# Nanobody replacements at a helix and strand surface of CpcD

The site on the CpcD phycobilisome linker-like protein from Stanieria posed a mixed chemical problem: a binder had to cover nonpolar side chains on a helix and a neighbouring strand while accommodating the charged and polar groups among them. All structures and binding outcomes were computed, not measured.

Target sequence: MNQQIPEFGWWIKISTTKPMYIYYFGVFDNYYEAVRYKNGYIQDLSQEGSLIIDIQINRCQPKQLTVCVEPISV

Starting nanobody: QVQLQESGGGLVQPGGSLTLSCAASGYIDDINVMGWFRQAPGKENEGVAAILTVVGQTTYADSVKGRFTISRDNAKDTVYLRMNSLKPEDTAIYYCASGNLLSLENPNYDYWGQGTQVTVSS

The two are predicted to dock like this:
Amino acid sequence: MNQQIPEFGWWIKISTTKPMYIYYFGVFDNYYEAVRYKNGYIQDLSQEGSLIIDIQINRCQPKQLTVCVEPISV
Amino acid sequence: QVQLQESGGGLVQPGGSLTLSCAASGYIDDINVMGWFRQAPGKENEGVAAILTVVGQTTYADSVKGRFTISRDNAKDTVYLRMNSLKPEDTAIYYCASGNLLSLENPNYDYWGQGTQVTVSS
Repeated sequence: MNQQIPEFGWWIKISTTKPMYIYYFGVFDNYYEAVRYKNGYIQDLSQEGSLIIDIQINRCQPKQLTVCVEPISV
Repeated sequence: QVQLQESGGGLVQPGGSLTLSCAASGYIDDINVMGWFRQAPGKENEGVAAILTVVGQTTYADSVKGRFTISRDNAKDTVYLRMNSLKPEDTAIYYCASGNLLSLENPNYDYWGQGTQVTVSS
């Protein structure tokens, strides 16, 4: 079976602006494993020029690992 | 759990400068954003400045831009608020806070310090 669907588990969710994207990094066995790796992903996105606004660690099953978020019309 | 301790408050004359410190302890690896808030008597708590601690992205309230600077040390467990060109309206209790969203909105912060008084007066 093709493994295109992300696994349920612990994921690091990083939200950016300009452009508005949501990135998921994972999967981790537990919360603290995700905590140990989050700073590297934050640094990588920042070095690529992303403006980071939110970092969350949640137990979930993302549908997509990179989500383009529509701009707010205001 | 995260504990935050402010220091550096005091009495200063208008036009003067003061630097506040906020030391974080406990599960500091959980900290992504640190911010400064202030509350003057009879006013609502307002965000002053915030920093994404790992990479140094910042945001400031319009009322302090050009006068205040938020920064972090290399250890990433302490942030500072350098306040220049202080005015009487900057008089407030200043609170350090930590959270996950780079924001000046108080509901987005999970842990709070006890506050340090800054008084700008002749």

Residues were numbered sequentially along each chain, without an antibody numbering scheme. Each variant was built from, and compared with, the best design so far, called the baseline.

## Arginine in place of Leu101

Owing to arginine in place of Leu101 in CDR3, the modelled complex strengthened greatly, and this variant became the baseline. Leucine had rested against target Asp54. Arginine kept that contact, added a salt bridge to it and reached target Ile53. These gains may have contributed, although this comparison did not show that either was required.

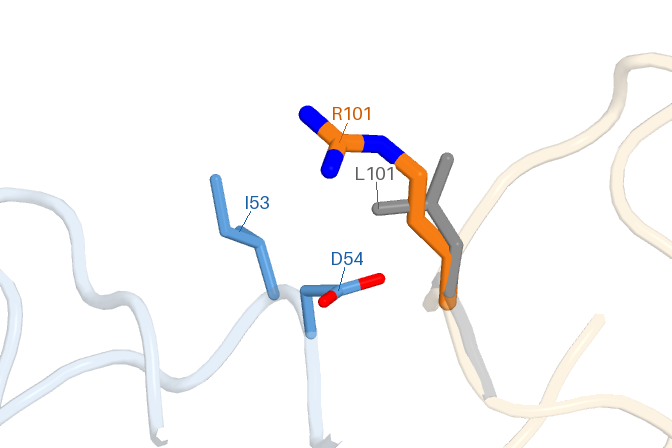
Arginine in place of Leu101 beside target Ile53 and Asp54, with the old side chain gray, the new one orange and target residues blue. In every panel, a dashed line is a polar contact in that particular model; the text counts only contacts that most of the models share.

## Isoleucine in place of Val55

With isoleucine in place of Val55 in CDR2, predicted affinity stayed about level, and the baseline stood. Both side chains lay against target Ile42, Gln43 and Ser46. Binder Leu52 also gained contact with target Ile55, to no evident benefit.

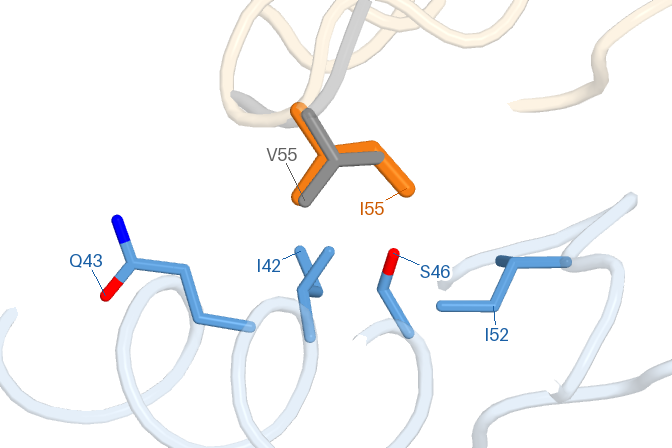
Isoleucine in place of Val55, with target Ile42, Gln43, Ser46 and Ile52.

## Glycine in place of Leu52 and tyrosine in place of Arg101

Glycine in place of Leu52 in CDR2, together with tyrosine in place of Arg101, sharply decreased predicted affinity and was discarded. The variant could not be placed reliably on the target. Glycine removed the side chain that had met target Ile52, and tyrosine removed the charge facing target Asp54, but their effects could not be separated.

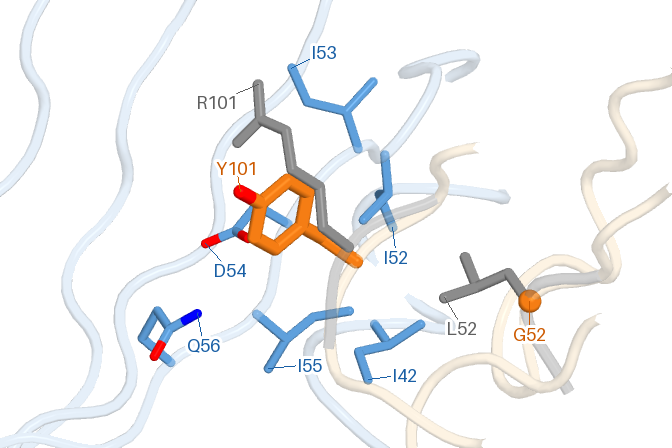
Glycine in place of Leu52 and tyrosine in place of Arg101, laid onto the earlier pose, with target Ile42 and Ile52 through Gln56.

## Phenylalanine in place of Tyr27 and serine in place of Asn32

Applied to CDR1, phenylalanine in place of Tyr27 and serine in place of Asn32 were predicted to be roughly neutral and were not retained. Phenylalanine kept contact with target Tyr32 and added Val35. Serine preserved the hydrogen bond to target Lys38 but gave up packing against Lys38 and Ile55. Elsewhere, binder Ile31 gained a backbone hydrogen bond to target Lys38, and binder Arg101 lost contact with target Ile53.

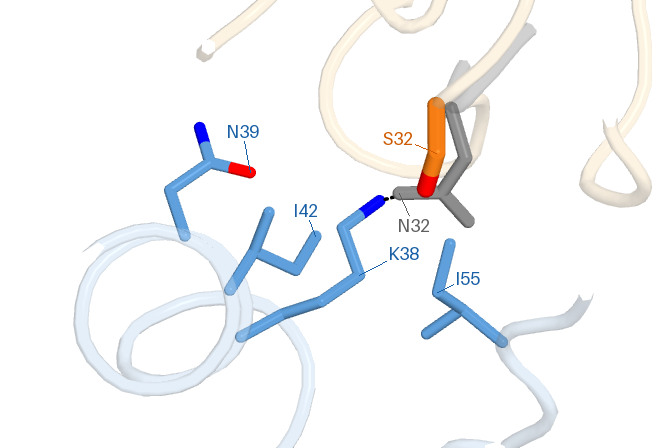
Serine in place of Asn32, with target Lys38, Asn39, Ile42 and Ile55.

## Glutamate in place of Asp30 and isoleucine in place of Leu52

Per the model, binding moved upward with glutamate in place of Asp30 in CDR1 and isoleucine in place of Leu52, and both entered the baseline. Like their predecessors, glutamate hydrogen-bonded to and lay against target Tyr31, and isoleucine met target Ile52. Binder Ile31 gained the backbone hydrogen bond to target Lys38, but that bond had also appeared in the preceding, neutral variant. The contacts left the improvement unexplained, and neither replacement could be credited alone.

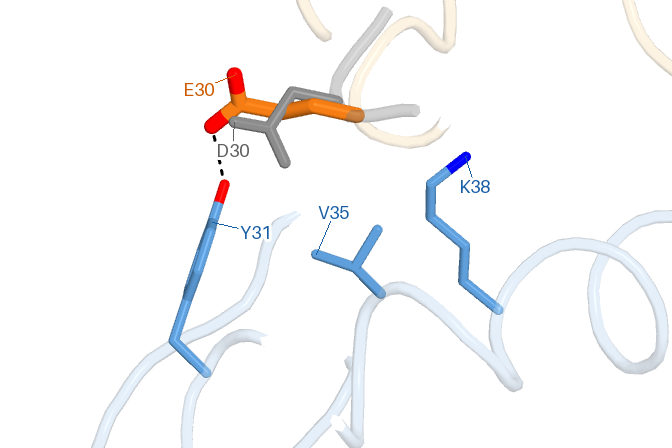
Glutamate in place of Asp30, with target Tyr31, Val35 and Lys38.

## Lysine in place of Arg101

With lysine in place of Arg101, the modelled complex held about as well as before, so arginine stayed. Lysine still touched target Asp54 but lost the salt bridge and the contact with Ile53, suggesting that both were dispensable in this baseline.

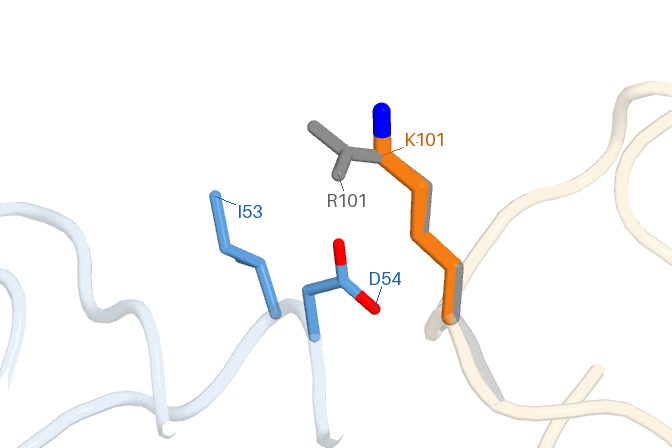
Lysine in place of Arg101, with target Ile53 and Asp54.

## Leucine in place of Gln57

Given leucine in place of Gln57 in CDR2, expected affinity hardly shifted, and glutamine was kept. Glutamine had contacted target Leu51 and Ile52 and hydrogen-bonded to the latter's backbone. Leucine, lacking a polar group, retained only the Leu51 contact, so that bond appeared optional.

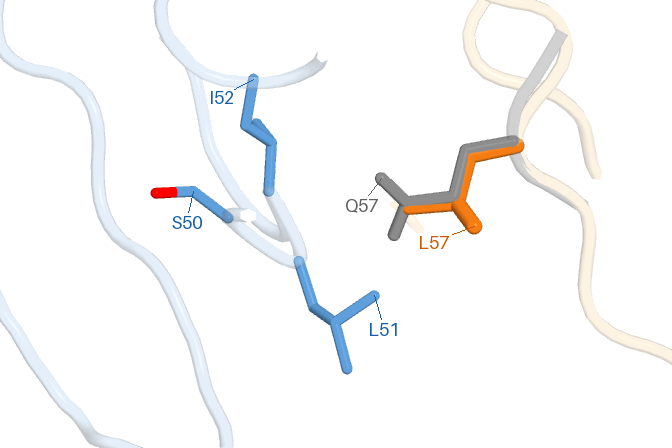
Leucine in place of Gln57, with target Ser50, Leu51 and Ile52.

## Glycine in place of Tyr27

Glycine in place of Tyr27 did not appreciably alter predicted affinity and was not adopted. The ring had lain against target Tyr32 and Val35, whereas glycine made no lasting contact. Binder Glu30 picked up target Val35, perhaps compensating in part.

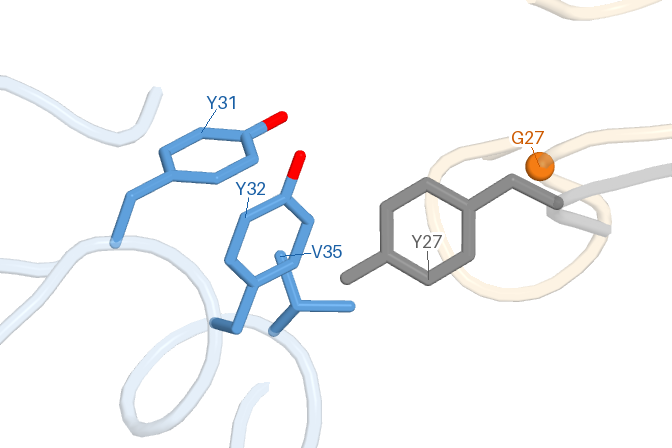
Glycine in place of Tyr27, with target Tyr31, Tyr32 and Val35.

## Valine in place of Arg101

Valine in place of Arg101 was predicted to be about neutral, and arginine again stayed. Valine touched only target Asp54, without the salt bridge or the Ile53 contact. Positive charge was therefore apparently unnecessary here. Leucine had made the same contact yet fared much worse than arginine in the starting design, a difference the contacts did not explain.

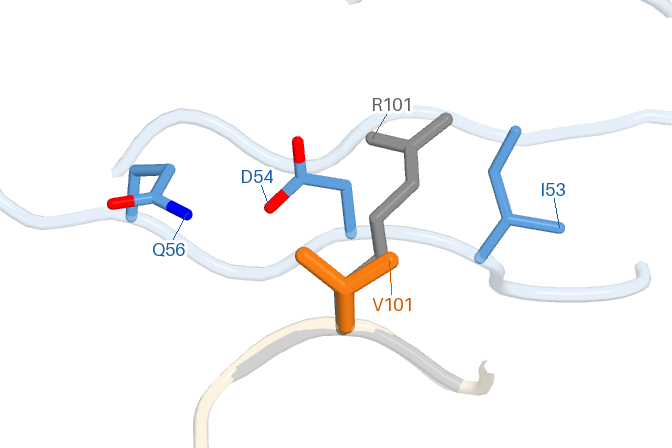
Valine in place of Arg101, with target Ile53, Asp54 and Gln56.

## Aspartate in place of Asn32 and tyrosine in place of Leu102

Modelled binding moved far downward with aspartate in place of Asn32 and tyrosine in place of Leu102 in CDR3, and both were dropped. Aspartate kept its packing but traded the hydrogen bond to target Lys38 for a salt bridge. Tyrosine lay against target Ile52 and Ile53 but lost leucine's backbone pairing with Ile53. Binder Ile31 also lost its bond to target Lys38, and binder Arg101 its packing against target Asp54. The lost backbone bonds may have outweighed the new charge pair, though neither replacement was tested alone.

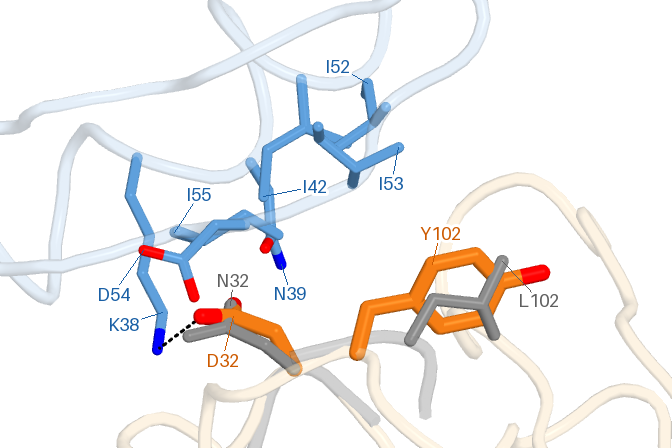
Aspartate in place of Asn32 and tyrosine in place of Leu102, with target Lys38, Asn39, Ile42 and Ile52 through Ile55.

## Aspartate in place of Glu30 and leucine in place of Asn32

Owing to aspartate in place of Glu30 and leucine in place of Asn32, the computed complex weakened greatly, and the pair was discarded. Aspartate still hydrogen-bonded to target Tyr31 but no longer packed against it. Leucine touched target Lys38 and Ile55 but could not accept lysine's hydrogen bond. Backbone bonds from binder Ile31, Asn100 and Leu102 to target Lys38, Ile55 and Ile53, respectively, also vanished, suggesting that the disturbance spread from CDR1 to CDR3.

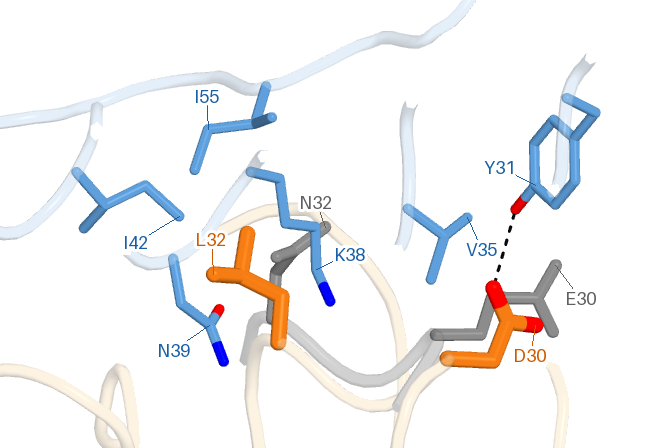
Aspartate in place of Glu30 and leucine in place of Asn32, with target Tyr31, Val35, Lys38, Asn39, Ile42 and Ile55.

## Tyrosine in place of Asp29

With tyrosine in place of Asp29 in CDR1, predicted affinity stayed put, as did the baseline. Both residues bonded to target Lys38 through their backbone, which probably explained the indifference to side chain.

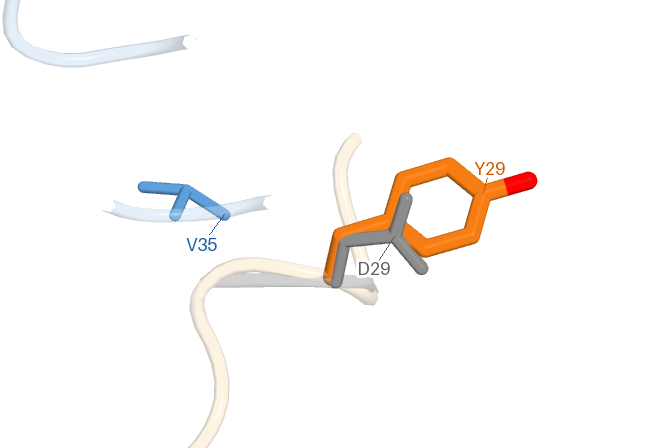
Tyrosine in place of Asp29, with target Val35.

## Methionine in place of Leu102

Methionine in place of Leu102 left predicted affinity essentially unaltered and was not retained. The flexible side chain preserved the backbone pairing with target Ile53 and added packing against it, without evident gain.

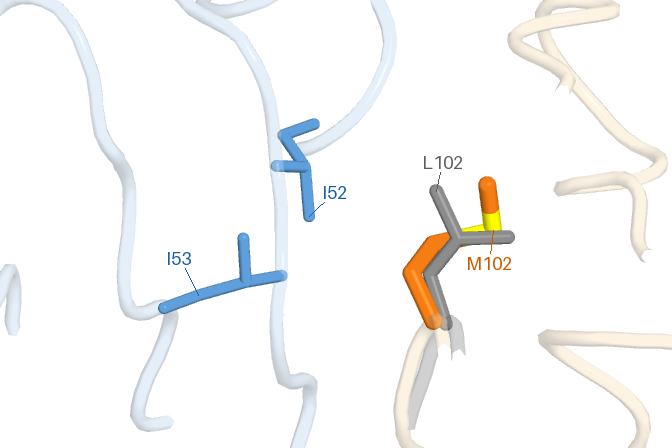
Methionine in place of Leu102, with target Ile52 and Ile53.

## Tyrosine in place of Asn32

Tyrosine in place of Asn32 was predicted to be highly detrimental and was discarded. It still touched target Lys38 and Ile55, but the hydrogen bonds to Lys38 from this position and from binder Ile31 both disappeared. The aspartate and leucine variants had shared these losses, whereas the serine variant had both bonds. This single replacement supported the inference that the position needed a small, neutral hydrogen-bonding group.

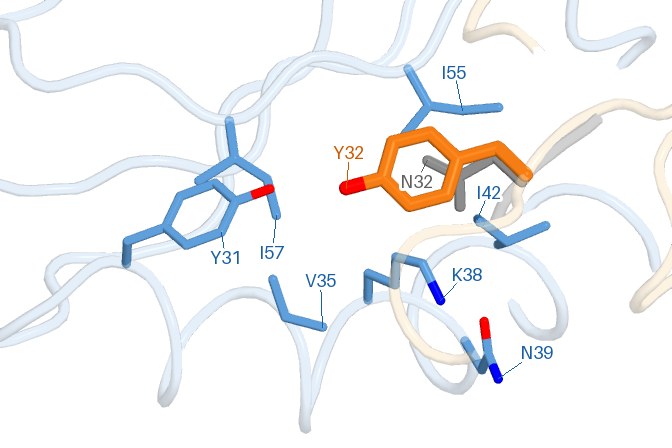
Tyrosine in place of Asn32, with target Tyr31, Val35, Lys38, Asn39, Ile42, Ile55 and Ile57.

## Valine in place of Ile28 and isoleucine in place of Val55

Per the model, binding moved neither up nor down appreciably with valine in place of Ile28 in CDR1 and isoleucine in place of Val55, so the baseline stood. Neither residue at binder position 28 engaged the target consistently, and position 55 kept its contacts with target Ile42, Gln43 and Ser46.

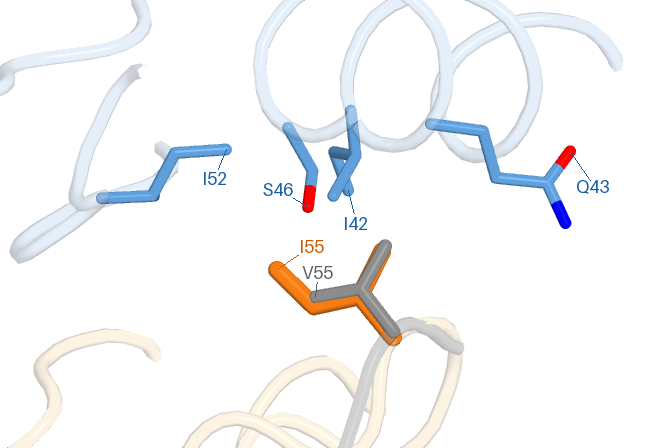
Isoleucine in place of Val55, with target Ile42, Gln43, Ser46 and Ile52.

## Isoleucine in place of Val55 on the updated baseline

With only isoleucine in place of Val55, the modelled complex remained about as stable, and valine was kept. The extra carbon reached no new partner beyond target Ile42, Gln43 and Ser46.

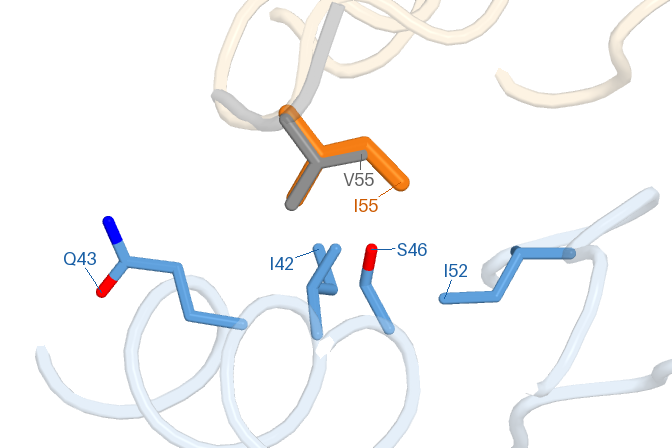
Isoleucine alone in place of Val55, with target Ile42, Gln43, Ser46 and Ile52.

## The best design and what the target favored

The best design carried glutamate in place of Asp30, isoleucine in place of Leu52 and arginine in place of Leu101. Its interface was modelled with confidence, and its predicted binding far exceeded that of the start.

Final sequence: QVQLQESGGGLVQPGGSLTLSCAASGYIDEINVMGWFRQAPGKENEGVAAIITVVGQTTYADSVKGRFTISRDNAKDTVYLRMNSLKPEDTAIYYCASGNRLSLENPNYDYWGQGTQVTVSS

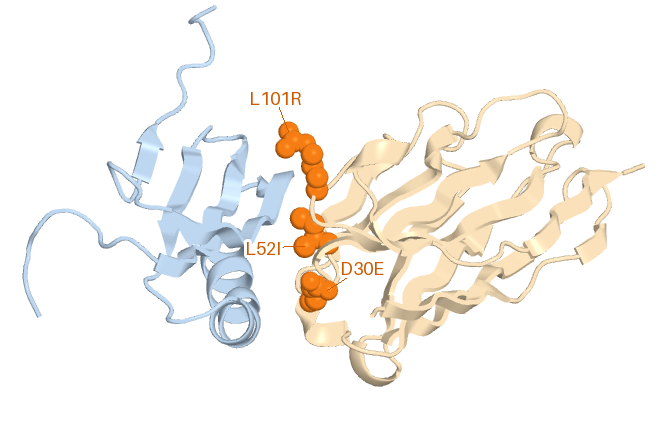
The final complex, with the target pale blue, the binder pale orange and side chains differing from the start as orange spheres.

The predictions favored a binder that surrounded target Lys38 with hydrogen bonds, from the backbone at positions 29 and 31 and a small, neutral polar side chain at 32. They also favored keeping binder positions 100 and 102 paired with the backbone of target Ile55 and Ile53, with leucine or methionine at 102.

Binder Glu30 and Ile52 were favored as a pair, facing target Tyr31 and Ile52. Branched aliphatic residues at binder positions 54 and 55 covered the helix around target Ile42. Opposite target Asp54, arginine at 101 was much preferred to leucine, although lysine and valine later matched it. Binder positions 27, 28, 29 and 57 tolerated the replacements tried.

The clearest thing to avoid was tyrosine at binder position 32. Aspartate or leucine there, glycine at 52, and tyrosine at 101 or 102 were also suspect, but appeared only in paired replacements.